Client: Which surface of the target does the binder cover?

Consultant: The target is a bacterial HTH domain-containing protein, and the binder, an antibody Fv, covers a short loop and the helical surfaces beside it, a patch rich in charged side chains. Both the structures and the binding changes come from a model that assesses predicted interfaces, not from measurement.

Client: The target sequence is: MKFGISSEQIIEQIQRNPAVTLDEIAAALSVTRRSIEKKIKELRDAGYIRREGSNKSGRWIVNDEV

The starting heavy and light chains are: VH: DVQLQESGPGLVKPSQSLSLTCTVTGYSITSYGDFNWIRQFPGNKLEWMGYILDSGSTAYNPSLKSRISITRDTSKNQFFLQLNSVTTEDTATYYCAITIDDLSYWGQGTLVTVSA VL: DIVLTQSPTIMSVSPGEKVTLTCSASSSVDSDLLYWYQQKPGSSPKVWIYSASKLASGVPARFSGSGSGTSYSLTISSMEAEDAASYFCLQPEFAPQTFGGGTKLELK

Backbone model:
Amino acid sequence: MKFGISSEQIIEQIQRNPAVTLDEIAAALSVTRRSIEKKIKELRDAGYIRREGSNKSGRWIVNDEV
Amino acid sequence: DVQLQESGPGLVKPSQSLSLTCTVTGYSITSYGDFNWIRQFPGNKLEWMGYILDSGSTAYNPSLKSRISITRDTSKNQFFLQLNSVTTEDTATYYCAITIDDLSYWGQGTLVTVSA
Amino acid sequence: DIVLTQSPTIMSVSPGEKVTLTCSASSSVDSDLLYWYQQKPGSSPKVWIYSASKLASGVPARFSGSGSGTSYSLTISSMEAEDAASYFCLQPEFAPQTFGGGTKLELK
């Protein structure tokens, strides 16, 4: 996909800091939080990432295989 | 009922700072949402100025460079706009607005005139 | 910045006529995050259409929205006096969020 923010950009942010918040990803990529929430849901539903722990103190896990 | 009301001086001199307060009732500014400042120039053009998120994180329109600051006081349920070094081109109606997913709530707007 | 170009700037329409307003984006935007606002004189803007095609609560069924990528439209199937207002598109996807320049819709 070449429309909007890319899955690679989001995964890079998570790999740099697995505890990164959606607000921080949005700031880093120069997009809104609303757009990050949408893309994160897509990545989660497709199995590329998952949330471990709570929304407040949890971490993102990048799955090895897609 | 979510209500927003802008307050602050309606007249500001060039080179000074513009400071506005948005007072929110019926919704906590620490609840999920984007807490925005938006202005509308003479001639109707709308400009998103920036927001402060429920987390306290901010983002600003680059067109305002480093002249803008958005802050909040969660104990008073208020968020604030400061725009430094104003010129007559900053004359506009200033709105505060809350965005929650596809919903938005706007204040009535306050006209700020920048004039010597 | 994503530039949203709306045309025409002003449109005069007789009661009962079909109205089509356009919004063109300088690069592709997510239609799920494309909004239309309505603003009447003396009032703040309010969301009229969201996700390019979904009507906000209370919006009459004569309104519709469509589009994807760089091309979006708002249509009124039959103009009514209360529809006279300014209409703005908004993309809140990319920072900075940007509004179109607006179309002022007048009753002829």
């Amino acid at each position: 996909m070449k429309f909007g923010i890319s899955s690679e950009q989001i995964i890079e942010q998570i790999q740099r800091n697995p505890a990164v918040t959606l607000d921080e990803i949005a700031a880093a990529l120069s997009v809104t939080r609303r757009s990050i929430e949408k893309k994160i849901k897509e990545l989660r539903d497709a199995g590329y990432i998952r949330r471990e722990g709570s929304n407040k103190s949890g971490r993102w896990i990048v799955n090895d295989e897609v | 009922d979510v209500q927003l009301q802008e307050s602050g001086p309606g007249l500001v001199k060039p080179s000074q700072s513009l400071s506005l307060t948005c007072t929110v009732t019926g919704y906590s500014i620490t609840s999920y949402g984007d807490f925005n400042w938006i202005r509308q120039f003479p001639g109707n053009k709308l400009e998103w100025m920036g927001y402060i998120l429920d987390s306290g994180s901010t983002a600003y329109n680059p067109s305002l460079k480093s002249r803008i600051s958005i802050t909040r006081d969660t104990s008073k349920n208020q968020f604030f706009l400061q725009l430094n070094s104003v010129t007559t081109e900053d004359t506009a109606t200033y709105y505060c607005a809350i965005t929650i997913d596809d919903l938005s709530y706007w204040g009535q707007g306050t006209l700020v005139t920048v004039s010597a | 910045d994503i530039v949203l170009t709306q045309s025409p700037t002003i449109m005069s329409v007789s009661p009962g006529e079909k109205v089509t307003l356009t919004c063109s984006a300088s690069s592709s935007v997510d239609s799920d995050l494309l909004y239309w606002y309505q603003q009447k004189p003396g009032s703040s803007p309010k969301v009229w259409i969201y996700s390019a095609s979904k009507l906000a609560s209370g919006v009459p069924a004569r309104f519709s929205g469509s589009g994807s990528g760089t091309s979006y439209s708002l249509t009124i199937s039959s103009m009514e006096a209360e529809d006279a207002a300014s209409y703005f598109c908004l993309q809140p996807e990319f920072a900075p969020q940007t509004f179109g320049g607006g179309t002022k819709l007048e009753l002829k």

Numbering runs sequentially along each chain, not by an antibody scheme. The first candidate is heavy D34->E, in CDR-H1, where the aspartate forms a salt bridge with target R33. What happens?

Consultant: Computed binding stays about the same. The longer glutamate pairs with target R34 instead, while heavy D102 loses its own bridge to R34. This looks like an even exchange, and the starting sequence remains the working design.

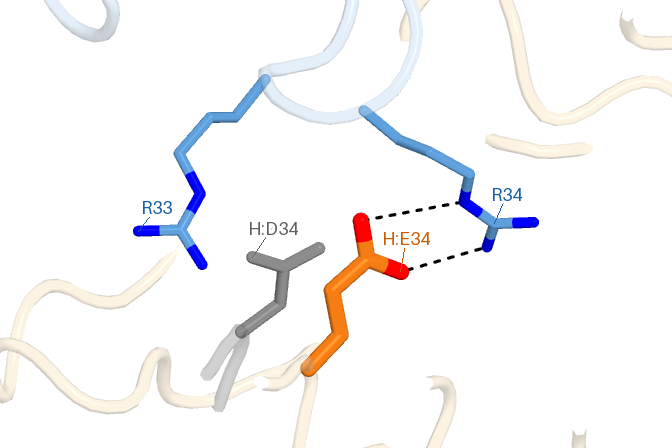
Heavy D34->E near target R33 and R34, with the old side chain gray, the new one orange and the target's residues blue. In every panel, a dashed line is a polar contact in that particular model; a bond that most other predictions lack is treated as absent in the text.

Client: What about heavy Y51->Q? This CDR-H2 tyrosine hydrogen-bonds to the backbone of target R33.

Consultant: There is little change in computed binding. The glutamine's placement is too uncertain to say whether it replaces that bond, and the tyrosine stays.

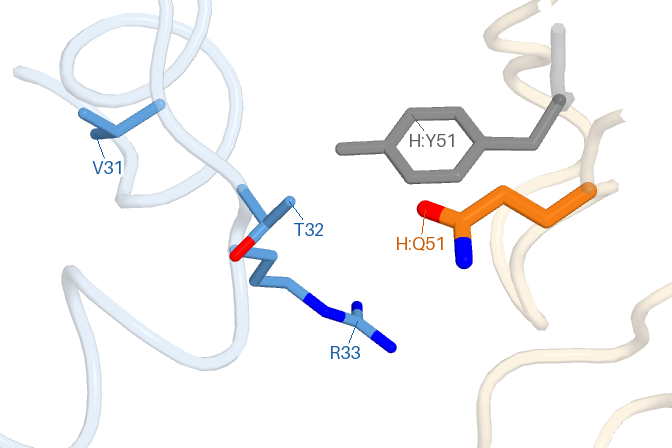
Heavy Y51->Q beside target V31, T32 and R33.

Client: In CDR-H1, heavy Y32 lies against target R33 and E37 and hydrogen-bonds to E37. How does heavy Y32->N fare?

Consultant: Computed binding holds level. Asparagine only grazes those two residues, but light D30 gains a salt bridge with target K39, and light Y35 meets target R34. Those gains may offset the loss. The edit is not kept.

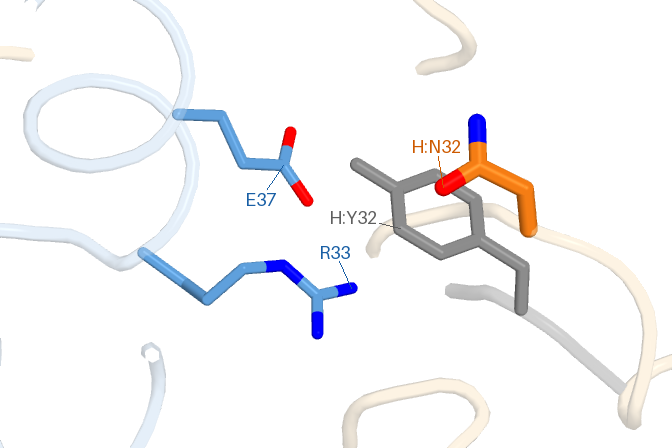
Heavy Y32->N with target R33 and E37.

Client: Take light A95->L, in CDR-L3. The alanine touches target S30 and V31 and shares a backbone hydrogen bond with S30.

Consultant: Computed binding goes up sharply, and this becomes the working design. Leucine preserves those contacts and also reaches target T32, while light Y35 settles against target R34. The larger nonpolar side chain probably covers loop surface that alanine leaves exposed, without disturbing the backbone pairing.

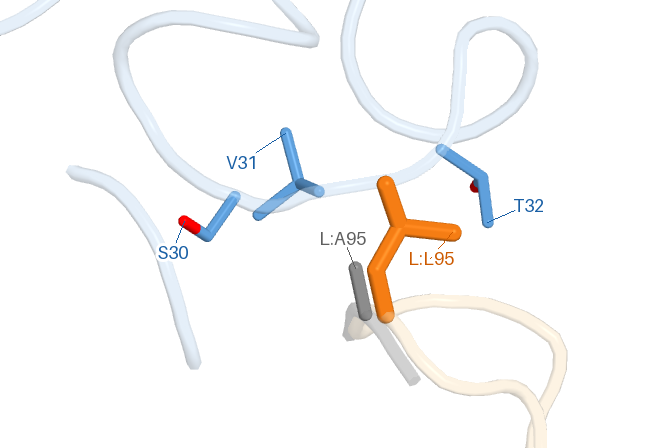
Light A95->L alongside target S30, V31 and T32.

Client: Light D32, in CDR-L1, now rests on target K38 and forms a salt bridge with it, but is also near the like-charged target E42. What does light D32->T do?

Consultant: It leaves computed binding essentially unchanged, so the aspartate remains. Threonine still touches K38, but the bridge goes, as does the one from light D30 to K38. Relief from repulsion by E42 may balance the lost attraction.

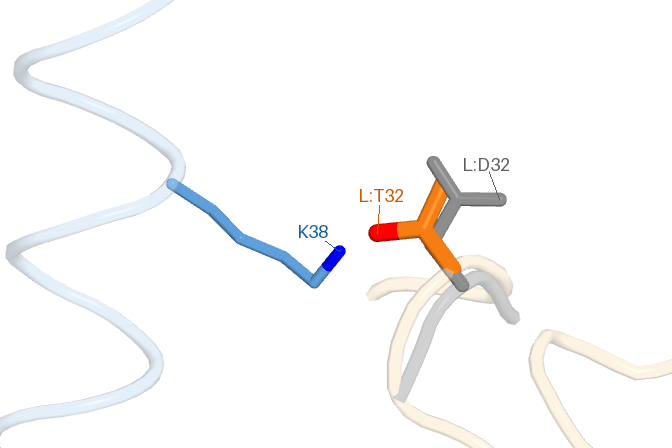
Light D32->T next to target K38.

Client: And heavy S55->T, where the CDR-H2 serine hydrogen-bonds to target D23?

Consultant: Computed binding goes up, and the edit joins light L95 in the working design. Threonine retains the hydrogen bond and also presses against D23. Its extra methyl group plausibly makes a snugger fit while leaving the hydroxyl available to the carboxylate.

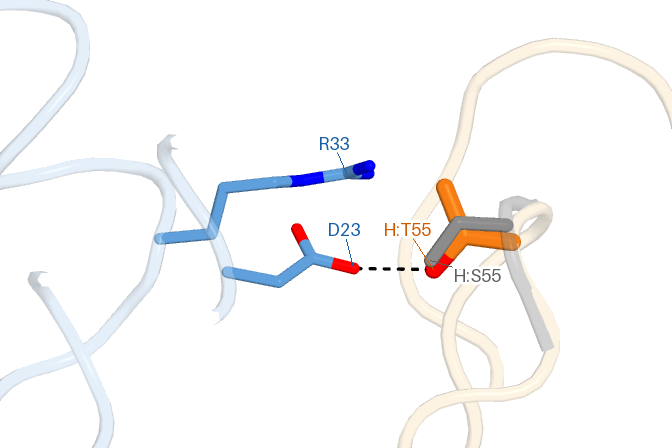
Heavy S55->T with target D23 and R33.

Client: Its neighbor, heavy D54, has a salt bridge to target R33. What follows from heavy D54->A?

Consultant: Down goes computed binding, by a large margin. Alanine makes no lasting contact, and R33 also loses its packing with heavy Y32, its hydrogen bond to the heavy G33 backbone and its bridge to heavy D34. The aspartate seems to hold the arginine where several partners can reach it, and it stays.

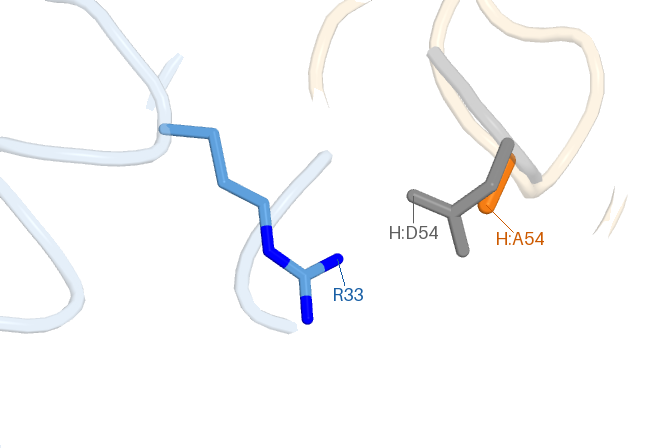
Heavy D54->A facing target R33.

Client: How about light E93->T, in CDR-L3? The glutamate lies against target S35, and its backbone hydrogen-bonds to target T32 and S35.

Consultant: Computed binding hardly moves. Threonine keeps the backbone-to-backbone bond with T32 and both kinds of contact with S35, suggesting that the main chain does most of the work here. The working design keeps glutamate.

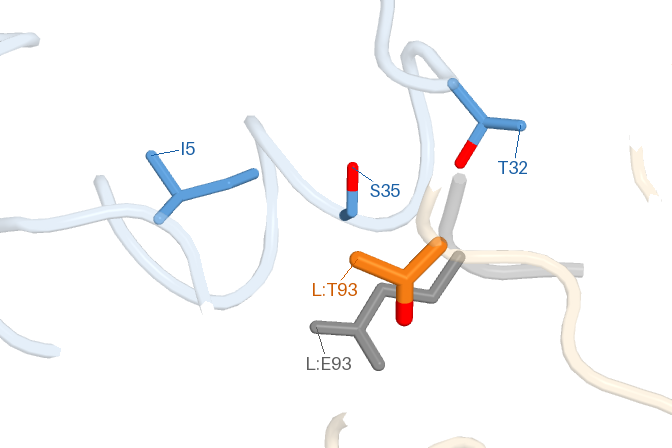
Light E93->T with target I5, T32 and S35.

Client: Light S27, in CDR-L1, has no stable contact with the target. What is the prediction for light S27->F?

Consultant: No real shift in computed binding, and the edit is set aside. The ring merely brushes target G4, probably burying too little surface to matter.

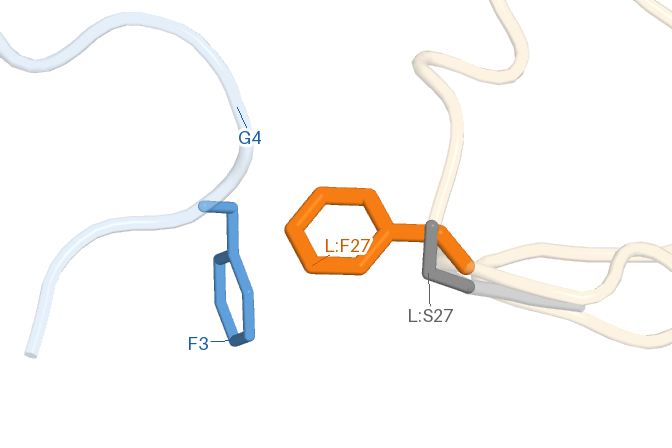
Light S27->F near target F3 and G4.

Client: Consider light D30->L. This CDR-L1 aspartate touches target K38, forms a salt bridge with it and sits near target E42.

Consultant: Computed binding is much as before. Leucine finds no consistent partner, and light D32 also lets go of K38. Both CDR-L1 acid edits thus give up these bridges at little predicted cost, perhaps because exposed charges are already well satisfied by water. Light D30 stays.

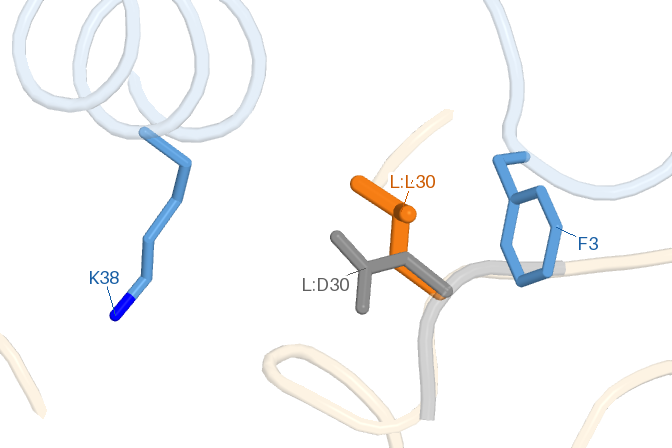
Light D30->L with target F3 and K38.

Client: What if the edit is light S27->R, again replacing the serine that has no regular target partner?

Consultant: Computed binding is flat. Arginine does not engage the target either, so the position appears too peripheral for a ring or a positive charge to count. Serine is retained.

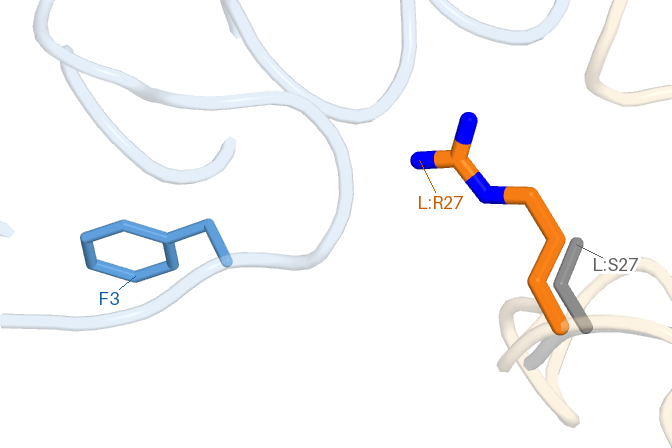
Light S27->R near target F3.

Client: Light L95 covers target S30, V31 and T32 and has the backbone bond to S30. How does light L95->P compare?

Consultant: Computed binding goes down steeply, so leucine stays. Proline still touches V31 and T32 but loses S30, likely because it has no backbone NH to donate and constrains the loop. New salt bridges form to target K38 and K39, yet heavy Y51 loses its bond to target R33 and heavy T55 leaves target D23, suggesting that the whole interface shifts.

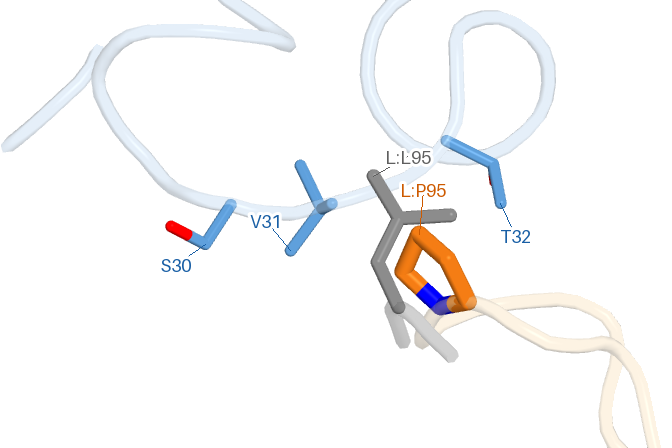
Light L95->P against target S30, V31 and T32.

Client: What does heavy Y32->H give? The tyrosine still has its contacts with target R33 and E37, including the hydrogen bond to E37.

Consultant: With histidine, computed binding goes up, and the edit is carried forward. It keeps the E37 bond but gives up the packing, while heavy D34 gains contact with target R34 and heavy Y51 with target T32. A smaller ring may let these neighbors settle closer while still reaching E37, which asparagine barely does.

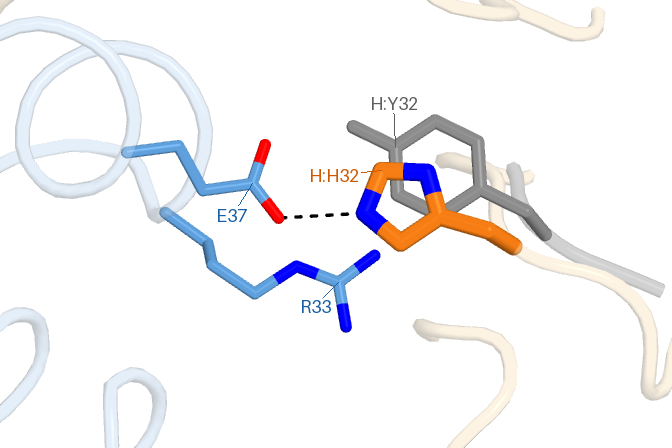
Heavy Y32->H beside target R33 and E37.

Client: In CDR-H2, heavy L53 leans on target R33. What about heavy L53->Y?

Consultant: The result is a large drop in computed binding. Tyrosine touches target D23 as well as R33, but packing is lost between heavy T55 and D23, heavy Y51 and target T32, and heavy D34 and target R34. The bulky ring probably wedges the surfaces apart. Leucine remains.

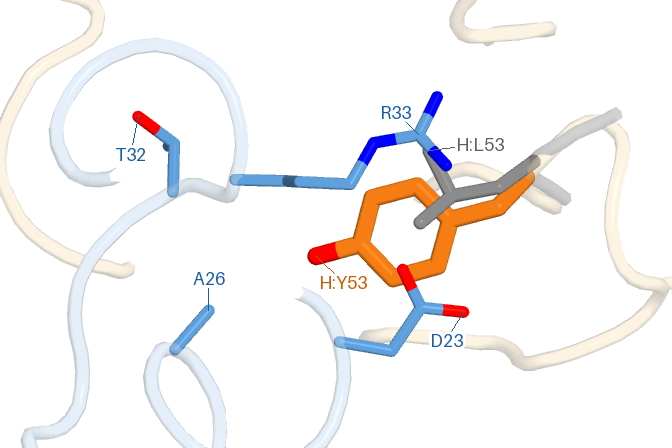
Heavy L53->Y among target D23, A26, T32 and R33.

Client: And light L33->F, at a CDR-L1 leucine that contacts target S35 and K38?

Consultant: Computed binding comes out about even. Phenylalanine adds contact with target R34, but light Y35 stops packing there and light E93 stops packing on S35. The ring seems to take over its neighbors' contacts with no net gain, and it is not adopted.

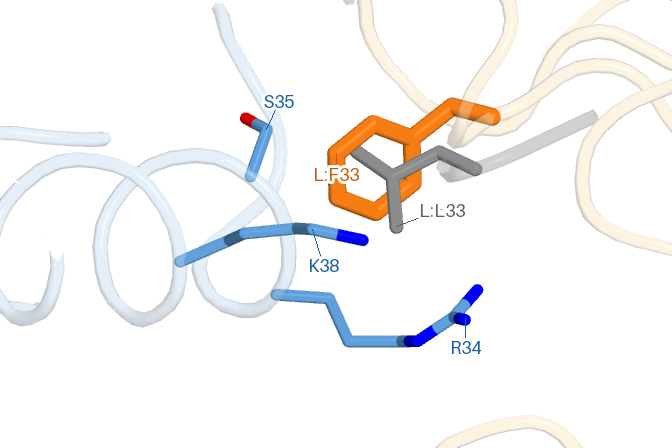
Light L33->F with target R34, S35 and K38.

Client: Heavy S57, in CDR-H2, now hydrogen-bonds to target D23. How does heavy S57->V turn out?

Consultant: Computed binding goes down, and serine stays. Valine touches D23 but cannot hydrogen-bond through its side chain. Set beside the threonine at heavy 55, this suggests that added bulk near the carboxylate is no substitute for a hydroxyl.

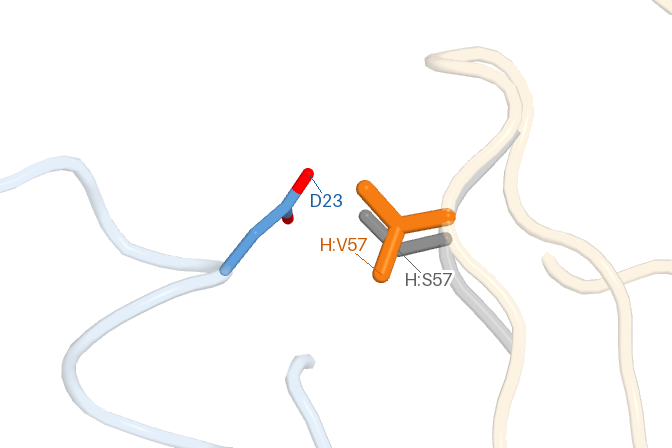
Heavy S57->V next to target D23.

Client: What happens with heavy D54->E, at the aspartate paired with target R33?

Consultant: Computed binding is steady, and the working design is unchanged. Glutamate preserves the salt bridge. Given the alanine result, the negative charge appears to matter more than the exact length of the side chain.

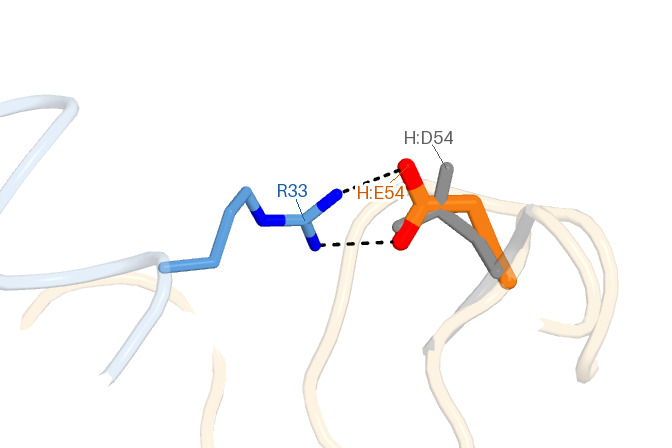
Heavy D54->E facing target R33.

Client: In CDR-H3, heavy D101 hydrogen-bonds to target R34 through its backbone. What about heavy D101->G?

Consultant: It makes no appreciable difference to computed binding. Glycine offers the same backbone bond, so the acidic side chain probably adds little. The edit is not taken up.

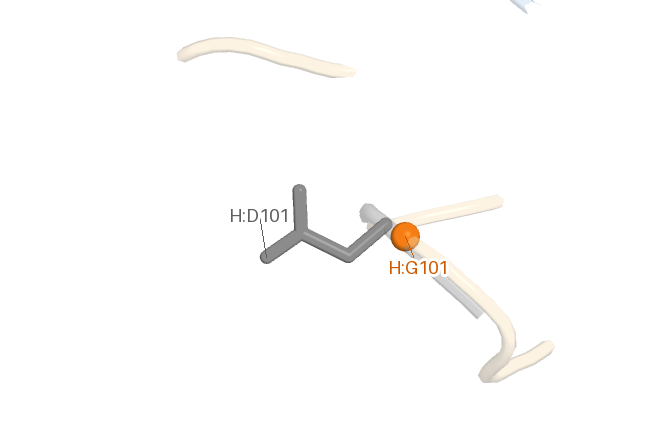
Heavy D101->G, with no target residue close enough to be drawn.

Client: Which design is best overall?

Consultant: The one with heavy Y32->H/S55->T and light A95->L. Its computed binding is far above that of the start, although its predicted interface carries only moderate confidence.

Its sequences are: VH: DVQLQESGPGLVKPSQSLSLTCTVTGYSITSHGDFNWIRQFPGNKLEWMGYILDTGSTAYNPSLKSRISITRDTSKNQFFLQLNSVTTEDTATYYCAITIDDLSYWGQGTLVTVSA VL: DIVLTQSPTIMSVSPGEKVTLTCSASSSVDSDLLYWYQQKPGSSPKVWIYSASKLASGVPARFSGSGSGTSYSLTISSMEAEDAASYFCLQPEFLPQTFGGGTKLELK

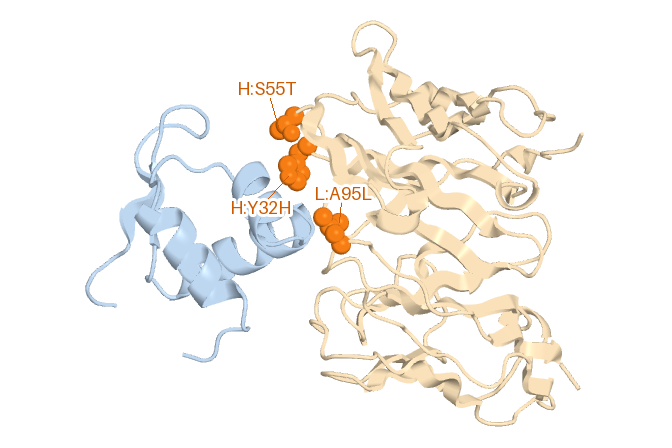
The whole final complex, with the target pale blue, the binder pale orange and the side chains that differ from the start as orange spheres.

Client: So what does this target want from a binder?

Consultant: The predictions favor a close fit around the target's S30 to T32 loop, R33 and D23. At the loop, they favor leucine at light 95, combining nonpolar coverage with a backbone bond to S30. At R33, they favor an acid at heavy 54, either aspartate or glutamate, beside a modestly sized leucine at heavy 53. Target D23 is best served by hydroxyls, threonine at heavy 55 and serine at heavy 57, and target E37 by histidine at heavy 32.

Light 93 and heavy 101 seem to contribute mainly through their backbones, while light 27 and the acids near target K38 have little predicted influence. The things to avoid are proline at light 95, a bulky ring like tyrosine at heavy 53, and losing the charge at heavy 54 or the hydroxyl at heavy 57.